# Designing a nanobody against a B3/B4 tRNA-binding domain

The target is a B3/B4 tRNA-binding domain-containing protein from Lactobacillales, possibly shown here as a single domain.

Target sequence: MTITKQANLEQAQLVTATFGFTNSKKDTAFWDTTLTPLLNEIEADLTLEQIRELPNITATKKAYKAVGLDAARHRPSSDSLLRRVVKGQGLYQINALVDVNNYLSLKLQLPIGSYDLAKIDGPISYQVAEEGAEYAGIGKGAINISHFPTLVDQQDAFGSPISDSTRAMIAPETTEAMLVVYAFGQSPAQLAAIEQTVKTVLQAAFNPEEITTEIIA

Starting nanobody, numbered sequentially along the chain: QVQLQESGGGLVQPGGSLRLSCTASESISSAFLMGWYRQISGKERELVARIDYYGTDTDYSDSVKGRFTITRDNTKNTVYLQMNSLKRGDTAVYYCNALIYDRGTLTFIWGQGTQVTVSS

Folding the sequences together gives this model.
Amino acid sequence: MTITKQANLEQAQLVTATFGFTNSKKDTAFWDTTLTPLLNEIEADLTLEQIRELPNITATKKAYKAVGLDAARHRPSSDSLLRRVVKGQGLYQINALVDVNNYLSLKLQLPIGSYDLAKIDGPISYQVAEEGAEYAGIGKGAINISHFPTLVDQQDAFGSPISDSTRAMIAPETTEAMLVVYAFGQSPAQLAAIEQTVKTVLQAAFNPEEITTEIIA
Amino acid sequence: QVQLQESGGGLVQPGGSLRLSCTASESISSAFLMGWYRQISGKERELVARIDYYGTDTDYSDSVKGRFTITRDNTKNTVYLQMNSLKRGDTAVYYCNALIYDRGTLTFIWGQGTQVTVSS
């Protein structure tokens, strides 16, 4: 699977991981030893005002503005997750993969999407969606993705750092996934650290036979 | 937007049974929790039964445990409530609910309700 980034996304980078796994309803050990401690740390140590100043949140918002997104309408998903945790609202327990995805997004403070690899067809382009573009949102019908940085396969757009599409959505029967860290303004050393963090967490959570990672800079 | 359509309500004698159905307008694979609530006249809406995406984690209010069974068929986009040994106190409007998650945002979706009346 080849991922090509279009030139108009100069500051946008990806760290991707593909892996096989068995999804489960809940990984209690992951929650108890890994996720809940991070949630408690965030709630204790961050304020809503401080979230606004986090380097990765700032870099993400700057990148959205550069492609013409209205920051007031399109809050990064990482920002939204952090704000929920800081307000003491916690995270909903969804399934093992989504819970790991949310952990990584909180830990890295970057938007992260996970996609059913069996639902992705052919080469992937990372590109800015045109004015008027839409895809099916989860529970929302068609949503306007104009100017979104988007992942597009041979069929259509399936992912973005802002909101998930139903097209390649993780389901209980999903056995192979692509996890995508949507990175912005990161140095090569920062991207390598992100890649290593993703590998370590996925290995511990799912013990896959193989994790294939890629940095698209 | 996802819409929920309840059916199966009606009039039944004490000790009788009813099966409620709730069908979603699109795939319920995005709904990590689905459930039934009821509103007894003059009271606030209360949880009756709740079921996770996998159909393995269920939660029942104490007043219905052992009498009601919730099941979920994701291939038909439908959740069911089998109500056995019905009592007059089960008379209420029953509402279907779906909880949908998208990257930290939870959306609550409600059906319009279906009346269940237990009367001789």

Every structure and outcome below comes from computation rather than measurement.

## Mutant 1: D57Q, G104Y

Under D57Q and G104Y, predicted affinity for the target goes down. The first substitution removes a negative charge from CDR2, and the second puts a ring on a flexible CDR3 glycine. Neither this mutant nor the starting design can be placed reliably on the target, so contacts cannot explain the decline.

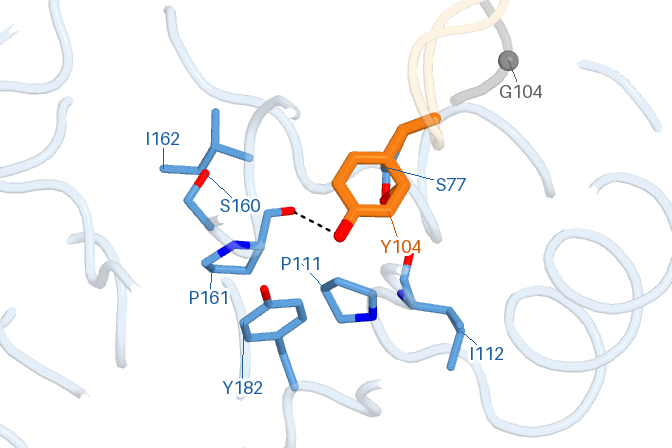
G104Y near target Ser77, Ile112 and Ile162, with the old side chain gray, the new one orange and target residues blue. Dashes in these pictures mark polar contacts in a single prediction; some don't hold up in repeat predictions, and the text doesn't count them.

## Mutant 2: D102T, R103G

The pair D102T and R103G is predicted to be detrimental to binding relative to the starting design. CDR3 loses two adjacent charges, and glycine may loosen the loop. The binding position remains uncertain, leaving the cause open.

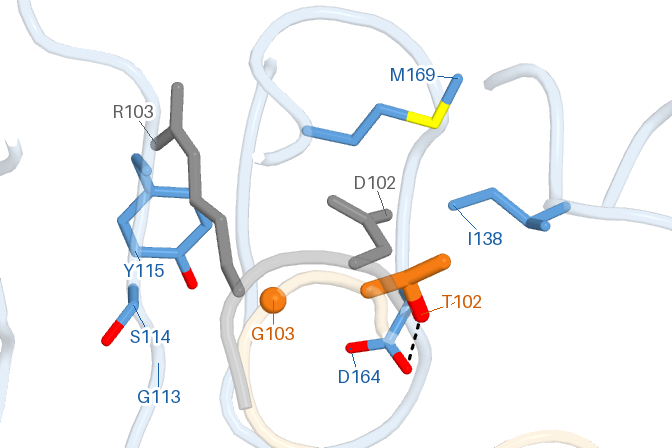
R103G and D102T near target Tyr115, Ile138 and Asp164, with the old binder laid onto the new pose.

## Mutant 3: Y54M, I100T, L106R

When it comes to Y54M, I100T and L106R, predicted binding gets worse. CDR2 loses an aromatic ring, while two hydrophobic CDR3 residues become polar or charged. Again there is no dependable model of the complex to interpret.

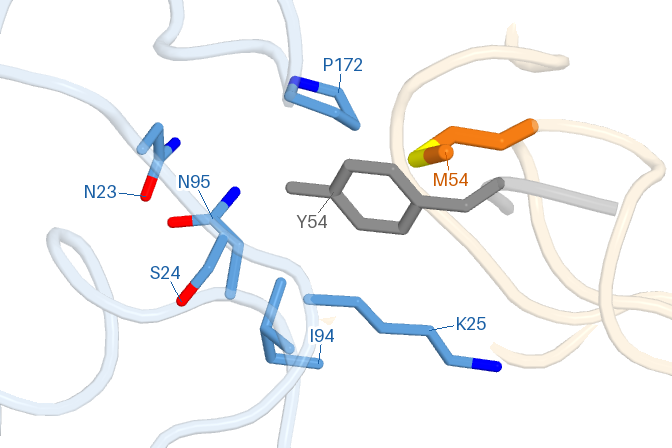
Y54M near target Asn23, Lys25 and Pro172.

## Mutant 4: S30I, L106V

S30I and L106V: predicted binding improves greatly over the starting design. The nanobody now settles into a defined position. In CDR1, Ile30 lightly contacts target Ile138, Gly139, Thr166 and Met169, while Val106 in CDR3 rests against target Tyr92.

Both side chains are hydrophobic and branch near the backbone, which may suit these partly nonpolar surfaces and steady the loops. Their separate contributions are unknown. Both carry forward, making this the best design so far.

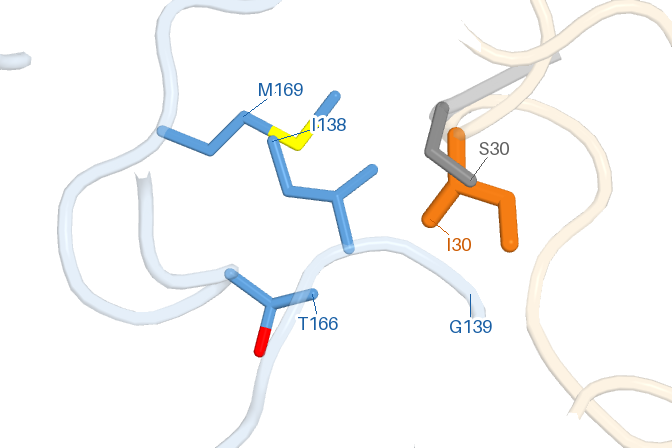
S30I near target Ile138, Gly139, Thr166 and Met169.

## Mutant 5: A31G, F32Y, D57S

The A31G, F32Y, D57S mutant is predicted to bind less avidly than the best design so far. In CDR1, Phe32 lies against target Tyr92 and Ile94, but its tyrosine replacement finds no stable partner. Position 31 has none in either form. In CDR2, Ser57 gives up the aspartate's salt bridge to target Lys25 and only brushes target Lys26. New contacts from binder Leu33, Ile100 and Asp102 apparently fail to compensate.

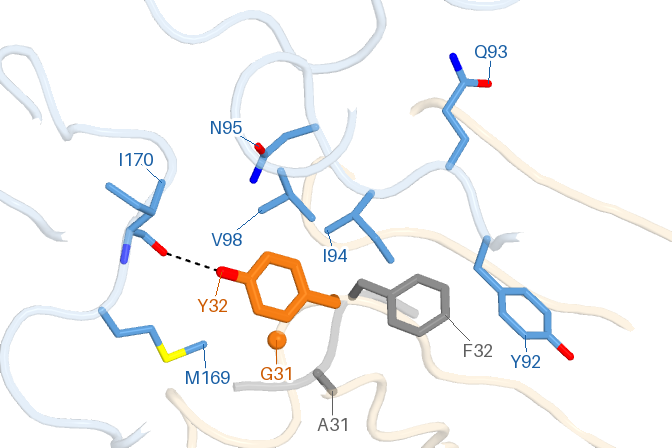
F32Y and A31G near target Tyr92, Ile94 and Met169.

## Mutant 6: F32Y, D57S

When only F32Y and D57S are introduced, the modelled complex is weaker than that of the best design so far. A31G is therefore not needed for a decline. Tyr32 leaves target Tyr92 and Ile94 for target Ile138 and hydrogen bonds to the backbone of target Gly139. The salt bridge to target Lys25 again disappears, and binder Tyr101 loses its hydrogen bond to target Asn102. A new hydrogen bond need not pay for those given up.

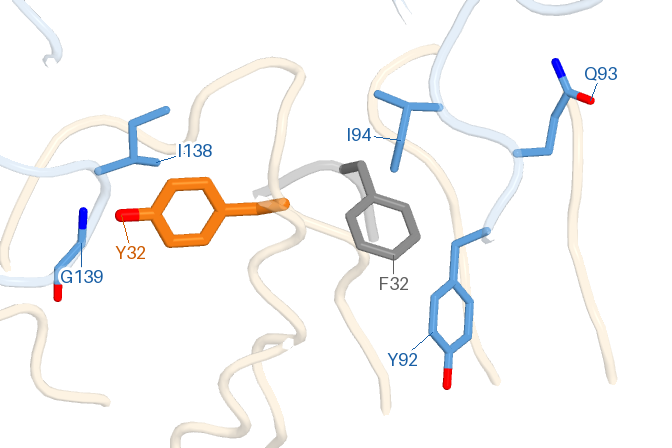
F32Y near target Tyr92, Ile94, Ile138 and Gly139.

## Mutant 7: S29P, F32Y, D52N

Under S29P, F32Y and D52N, predicted affinity falls sharply. Pro29 in CDR1 grazes target Met169 just as serine does, and Tyr32 keeps target Ile94 but not Tyr92. In CDR2, neutralizing Asp52 ends its light contact with target Lys25, which also loses its bonds to binder Thr56 and Asp57. Removing negative charge near this lysine may be costly, although the CDR1 substitutions could share responsibility.

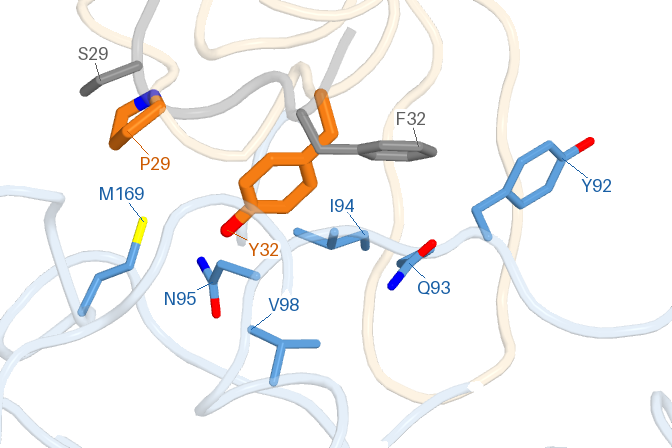
F32Y and S29P near target Tyr92, Ile94 and Met169.

## Mutant 8: Y54F, D102L, F108Y

Together, Y54F, D102L and F108Y are expected to be highly detrimental to binding. The mutant has no reliable binding position. In the best design so far, Tyr54 lies against target Lys25 and Pro172, and Phe108 in CDR3 skims target Tyr92. Both positions keep their rings. The larger chemical change is at binder Asp102, which forms a salt bridge with target Lys140 and hydrogen bonds to the backbone of target Asp164. A leucine side chain can do neither, making it a plausible cause.

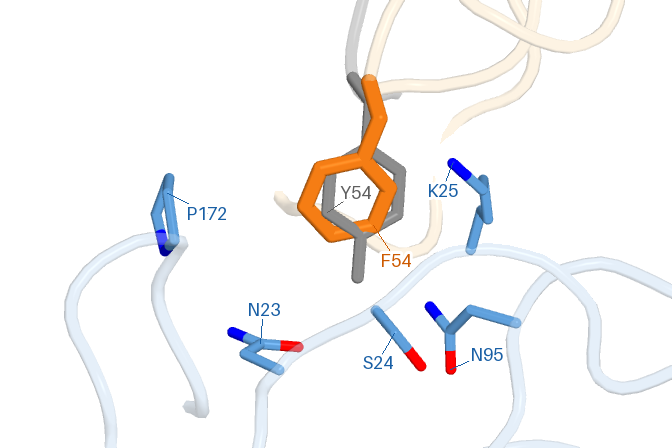
Y54F near target Asn23, Lys25 and Pro172.

## Mutant 9: Y54Q, Y101V, G104W

With Y54Q, Y101V and G104W, predicted binding gets much worse. The complex again becomes uncertain. Gln54 removes the ring beside target Lys25 and Pro172. In CDR3, Tyr101 reaches target Ile94 and the helix bearing Val98 and Asn102, hydrogen bonding to the latter, and valine lacks both its length and its hydroxyl. Tryptophan may also crowd the spot where Gly104 approaches target Leu81 and Arg84.

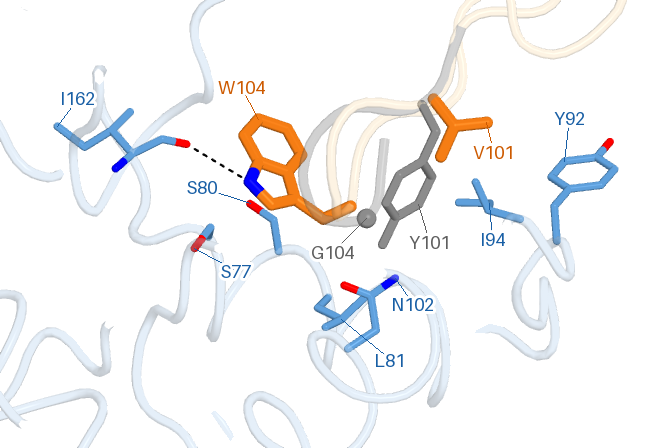
Y101V and G104W near target Leu81, Tyr92, Ile94 and Asn102.

## Mutant 10: D102S, R103K

D102S and R103K: predicted binding deteriorates greatly versus the best design so far. Ser102 hydrogen bonds to target Asp164 but loses the salt bridge to target Lys140. Binder Arg103 forms a salt bridge with target Asp164 and hydrogen bonds to target Tyr115 and the backbones of target Ile112 and Ser160. Lysine keeps the Asp164 and Ile112 bonds but loses the others. Conserving the positive charge is apparently insufficient when these neighboring bonds are lost.

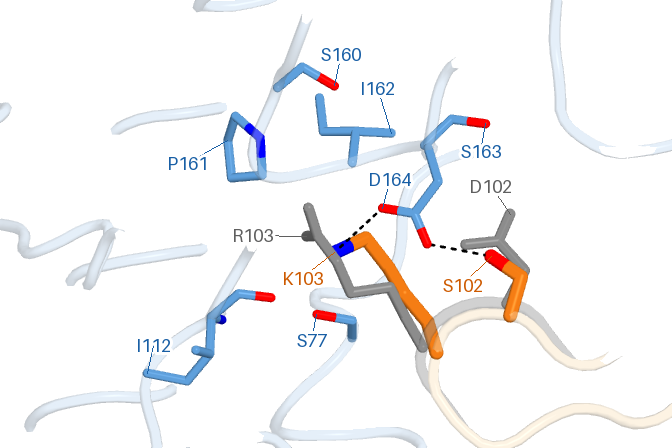
R103K and D102S near target Ile112, Ser160 and Asp164.

## Mutant 11: Y53L, G104R

The Y53L, G104R mutant is predicted to bind far less avidly than the best design so far. It cannot be positioned with confidence. Leu53 removes the CDR2 ring that rests on target Pro172, and Arg104 brings bulk and positive charge to a spot near target Arg84. Either could matter, though every mutant that enlarges Gly104 has fared worse.

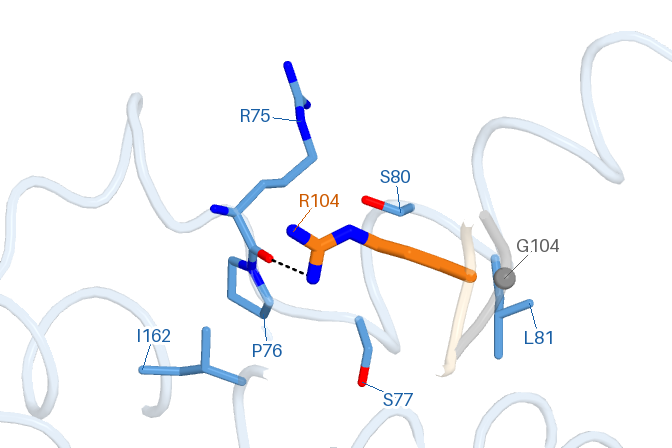
G104R near target Arg75, Ser77 and Leu81.

## Mutant 12: T58I, D102N, R103K

When T58I, D102N and R103K are introduced, the modelled complex is much weaker. Position 58 in CDR2 has no lasting target contact before or after. Binder Asn102 meets target Ile138 and hydrogen bonds to target Ser163, but cannot form the salt bridge to target Lys140. Lys103 again misses target Tyr115 and Ser160. The resemblance to mutant 10 points to the CDR3 pair without separating its members.

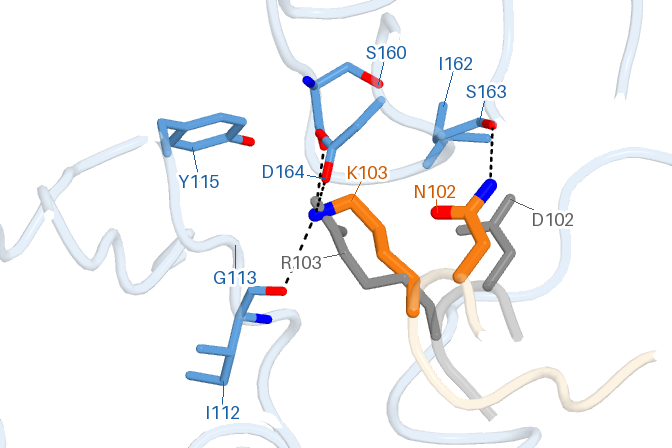
R103K and D102N near target Tyr115, Ser160, Ser163 and Asp164.

## Mutant 13: S29V, V106I

Under S29V and V106I, predicted affinity holds about steady. Val29 loses a marginal contact with target Met169, Ile106 rests on target Tyr92 as valine does, and binder Tyr53 gains a hydrogen bond to target Glu173. Position 106 seems to accept either branched side chain. Neither substitution is kept.

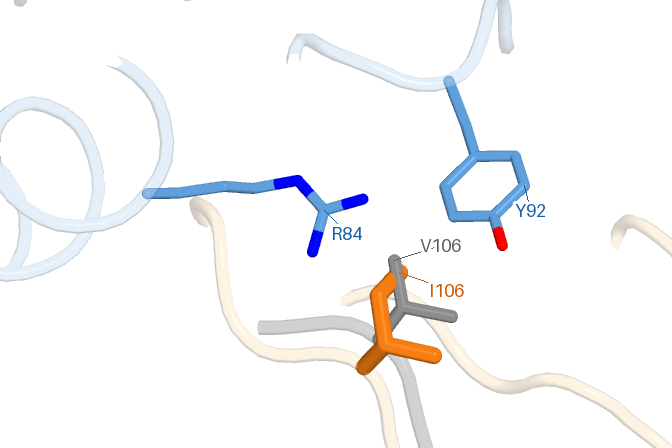
V106I near target Arg84 and Tyr92.

## Mutant 14: I30Y, T56Y, R103Y

The combination I30Y, T56Y and R103Y is predicted to be very detrimental to binding. No reliable complex emerges. Tyrosines replace the isoleucine near target Met169, the threonine that hydrogen bonds to target Lys25, and the arginine paired with target Asp164. Crowding and lost polar bonds are both possible, but with every CDR altered the cause cannot be located.

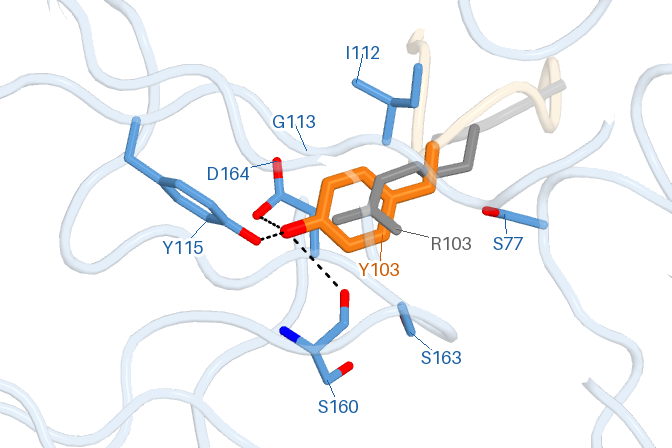
R103Y near target Ser77, Tyr115 and Asp164.

## Mutant 15: L99N, R103E

When it comes to L99N and R103E, predicted binding gets far worse. In CDR3, Asn99 loses the leucine's contact with target Tyr92. Glu103 hydrogen bonds to target Ser77 but forfeits the arginine's bonds and places a negative charge beside target Asp164. A site lined by that carboxylate and backbone carbonyls probably needs a hydrogen bond donor, which charged glutamate is not.

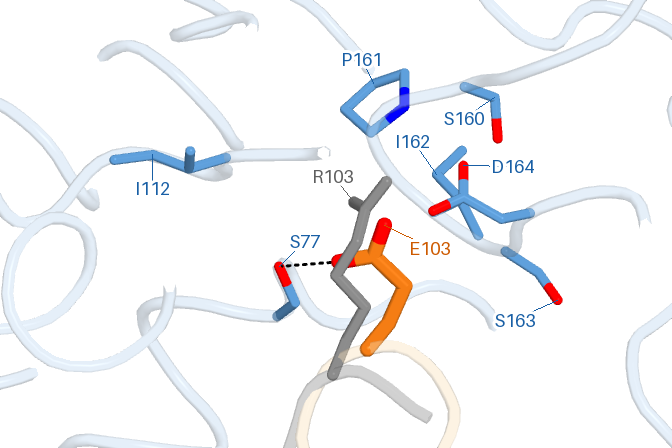
R103E near target Ser77, Ser160 and Asp164.

## Mutant 16: Y53W, I100V, R103H

Y53W, I100V and R103H: predicted binding improves greatly over the best design so far. Where Tyr53 meets only target Pro172, the broader Trp53 also covers target Asn95, Ile170 and Ala171. The smaller Val100 loosens its contact with target Ile138 and brushes Gly139.

His103 gives up the arginine's salt bridge but hydrogen bonds to target Asp164 and the backbones of target Ser160 and Pro161, lying along the loop between them. Binder Asp102 gains target Ile138 and Ser163, and framework Gln1 forms a backbone hydrogen bond with target Lys140. Binder Phe32 loses target Tyr92, and binder Thr56 its bond to target Lys25, so those contacts appear dispensable.

Broader ring coverage and a snug histidine may explain the gain, but no substitution is isolated. All three carry forward into the new best design so far.

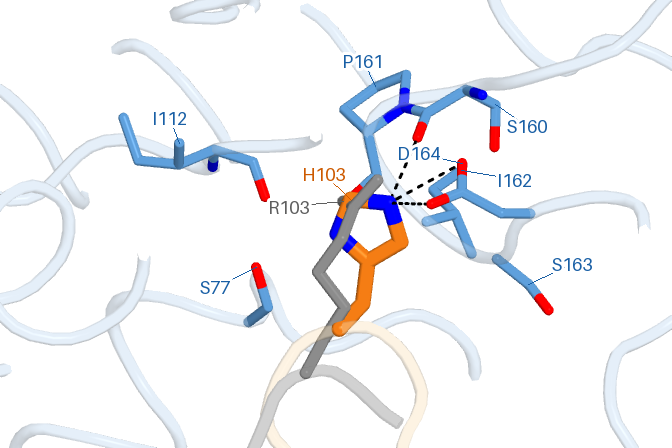
R103H near target Ser160, Pro161, Ile162, Ser163 and Asp164.

## Mutant 17: S29P, D52N, H103R

The S29P, D52N, H103R mutant is expected to bind far less avidly than the best design so far. Arg103 recovers its earlier bonds, and Pro29 sits more firmly on target Met169. However, Asn52 loses target Lys25, the nanobody shifts, and binder Gln1 and Val2 lose their backbone hydrogen bonds to target Lys140 and Gly139. Because S29P and D52N also appear in mutant 7, the decline cannot be assigned to arginine alone.

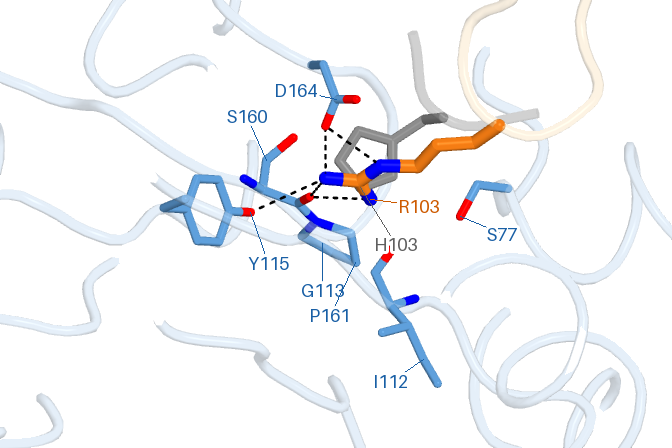
H103R near target Ile112, Tyr115, Ser160 and Asp164.

## Mutant 18: E26Y, V100A, Y101M

When E26Y, V100A and Y101M are introduced, the modelled complex is much weaker. Tyr26 in CDR1 gains firmer contact with target Gly141 and a hydrogen bond to the backbone of target Ala142, but binder Val2 loses its bond to target Gly139. Ala100 keeps the valine's light contacts. Met101 only skims target Ile94, Val98 and their neighbors, and loses the hydrogen bond to target Asn102. As in mutant 9, losing Tyr101 is a plausible but unisolated cause.

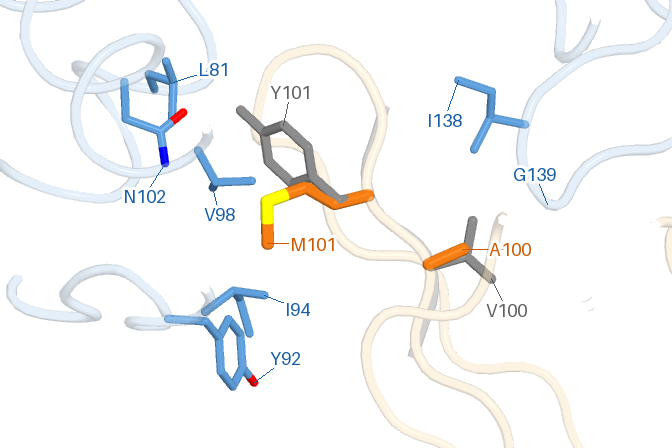
Y101M and V100A near target Ile94, Val98, Asn102 and Ile138.

## The final design and what the target wants

Mutant 16 is the best overall. It carries S30I, Y53W, I100V, R103H and L106V, has a confidently modelled interface, and is predicted to bind far better than the starting design.

Final sequence: QVQLQESGGGLVQPGGSLRLSCTASESISIAFLMGWYRQISGKERELVARIDWYGTDTDYSDSVKGRFTITRDNTKNTVYLQMNSLKRGDTAVYYCNALVYDHGTVTFIWGQGTQVTVSS

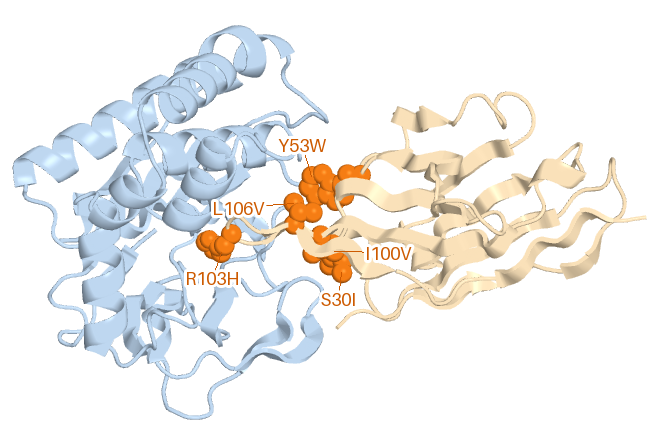
The final complex, with the target pale blue, the binder pale orange and side chains that differ from the start as orange spheres.

In CDR3, the predictions favor a tyrosine at 101 that covers target Ile94 and Val98 and hydrogen bonds to target Asn102. They favor an aspartate at 102 to pair with target Lys140, despite the nearby target Asp164. At 103 they favor a donor that reaches both target Asp164 and the backbone of target Ser160, as histidine and arginine do. Valine or isoleucine at 106 suits target Tyr92.

In the other loops, they favor Ile30 against target Met169, Phe32 against target Ile94 and Asp52 beside target Lys25. Broad rings belong at 53 and 54, with tryptophan over target Asn95 and Ile170 to Pro172, and tyrosine along target Asn23 to Lys25. The nanobody's first two residues add backbone hydrogen bonds to target Gly139 and Lys140.

The predictions disfavor neutralizing binder Asp52, Asp57 or Asp102, replacing Tyr54 or Tyr101, enlarging Gly104, and using tyrosine at 32 or glycine, lysine, tyrosine or glutamate at 103. Each was tried only alongside other substitutions, so these preferences remain inferences.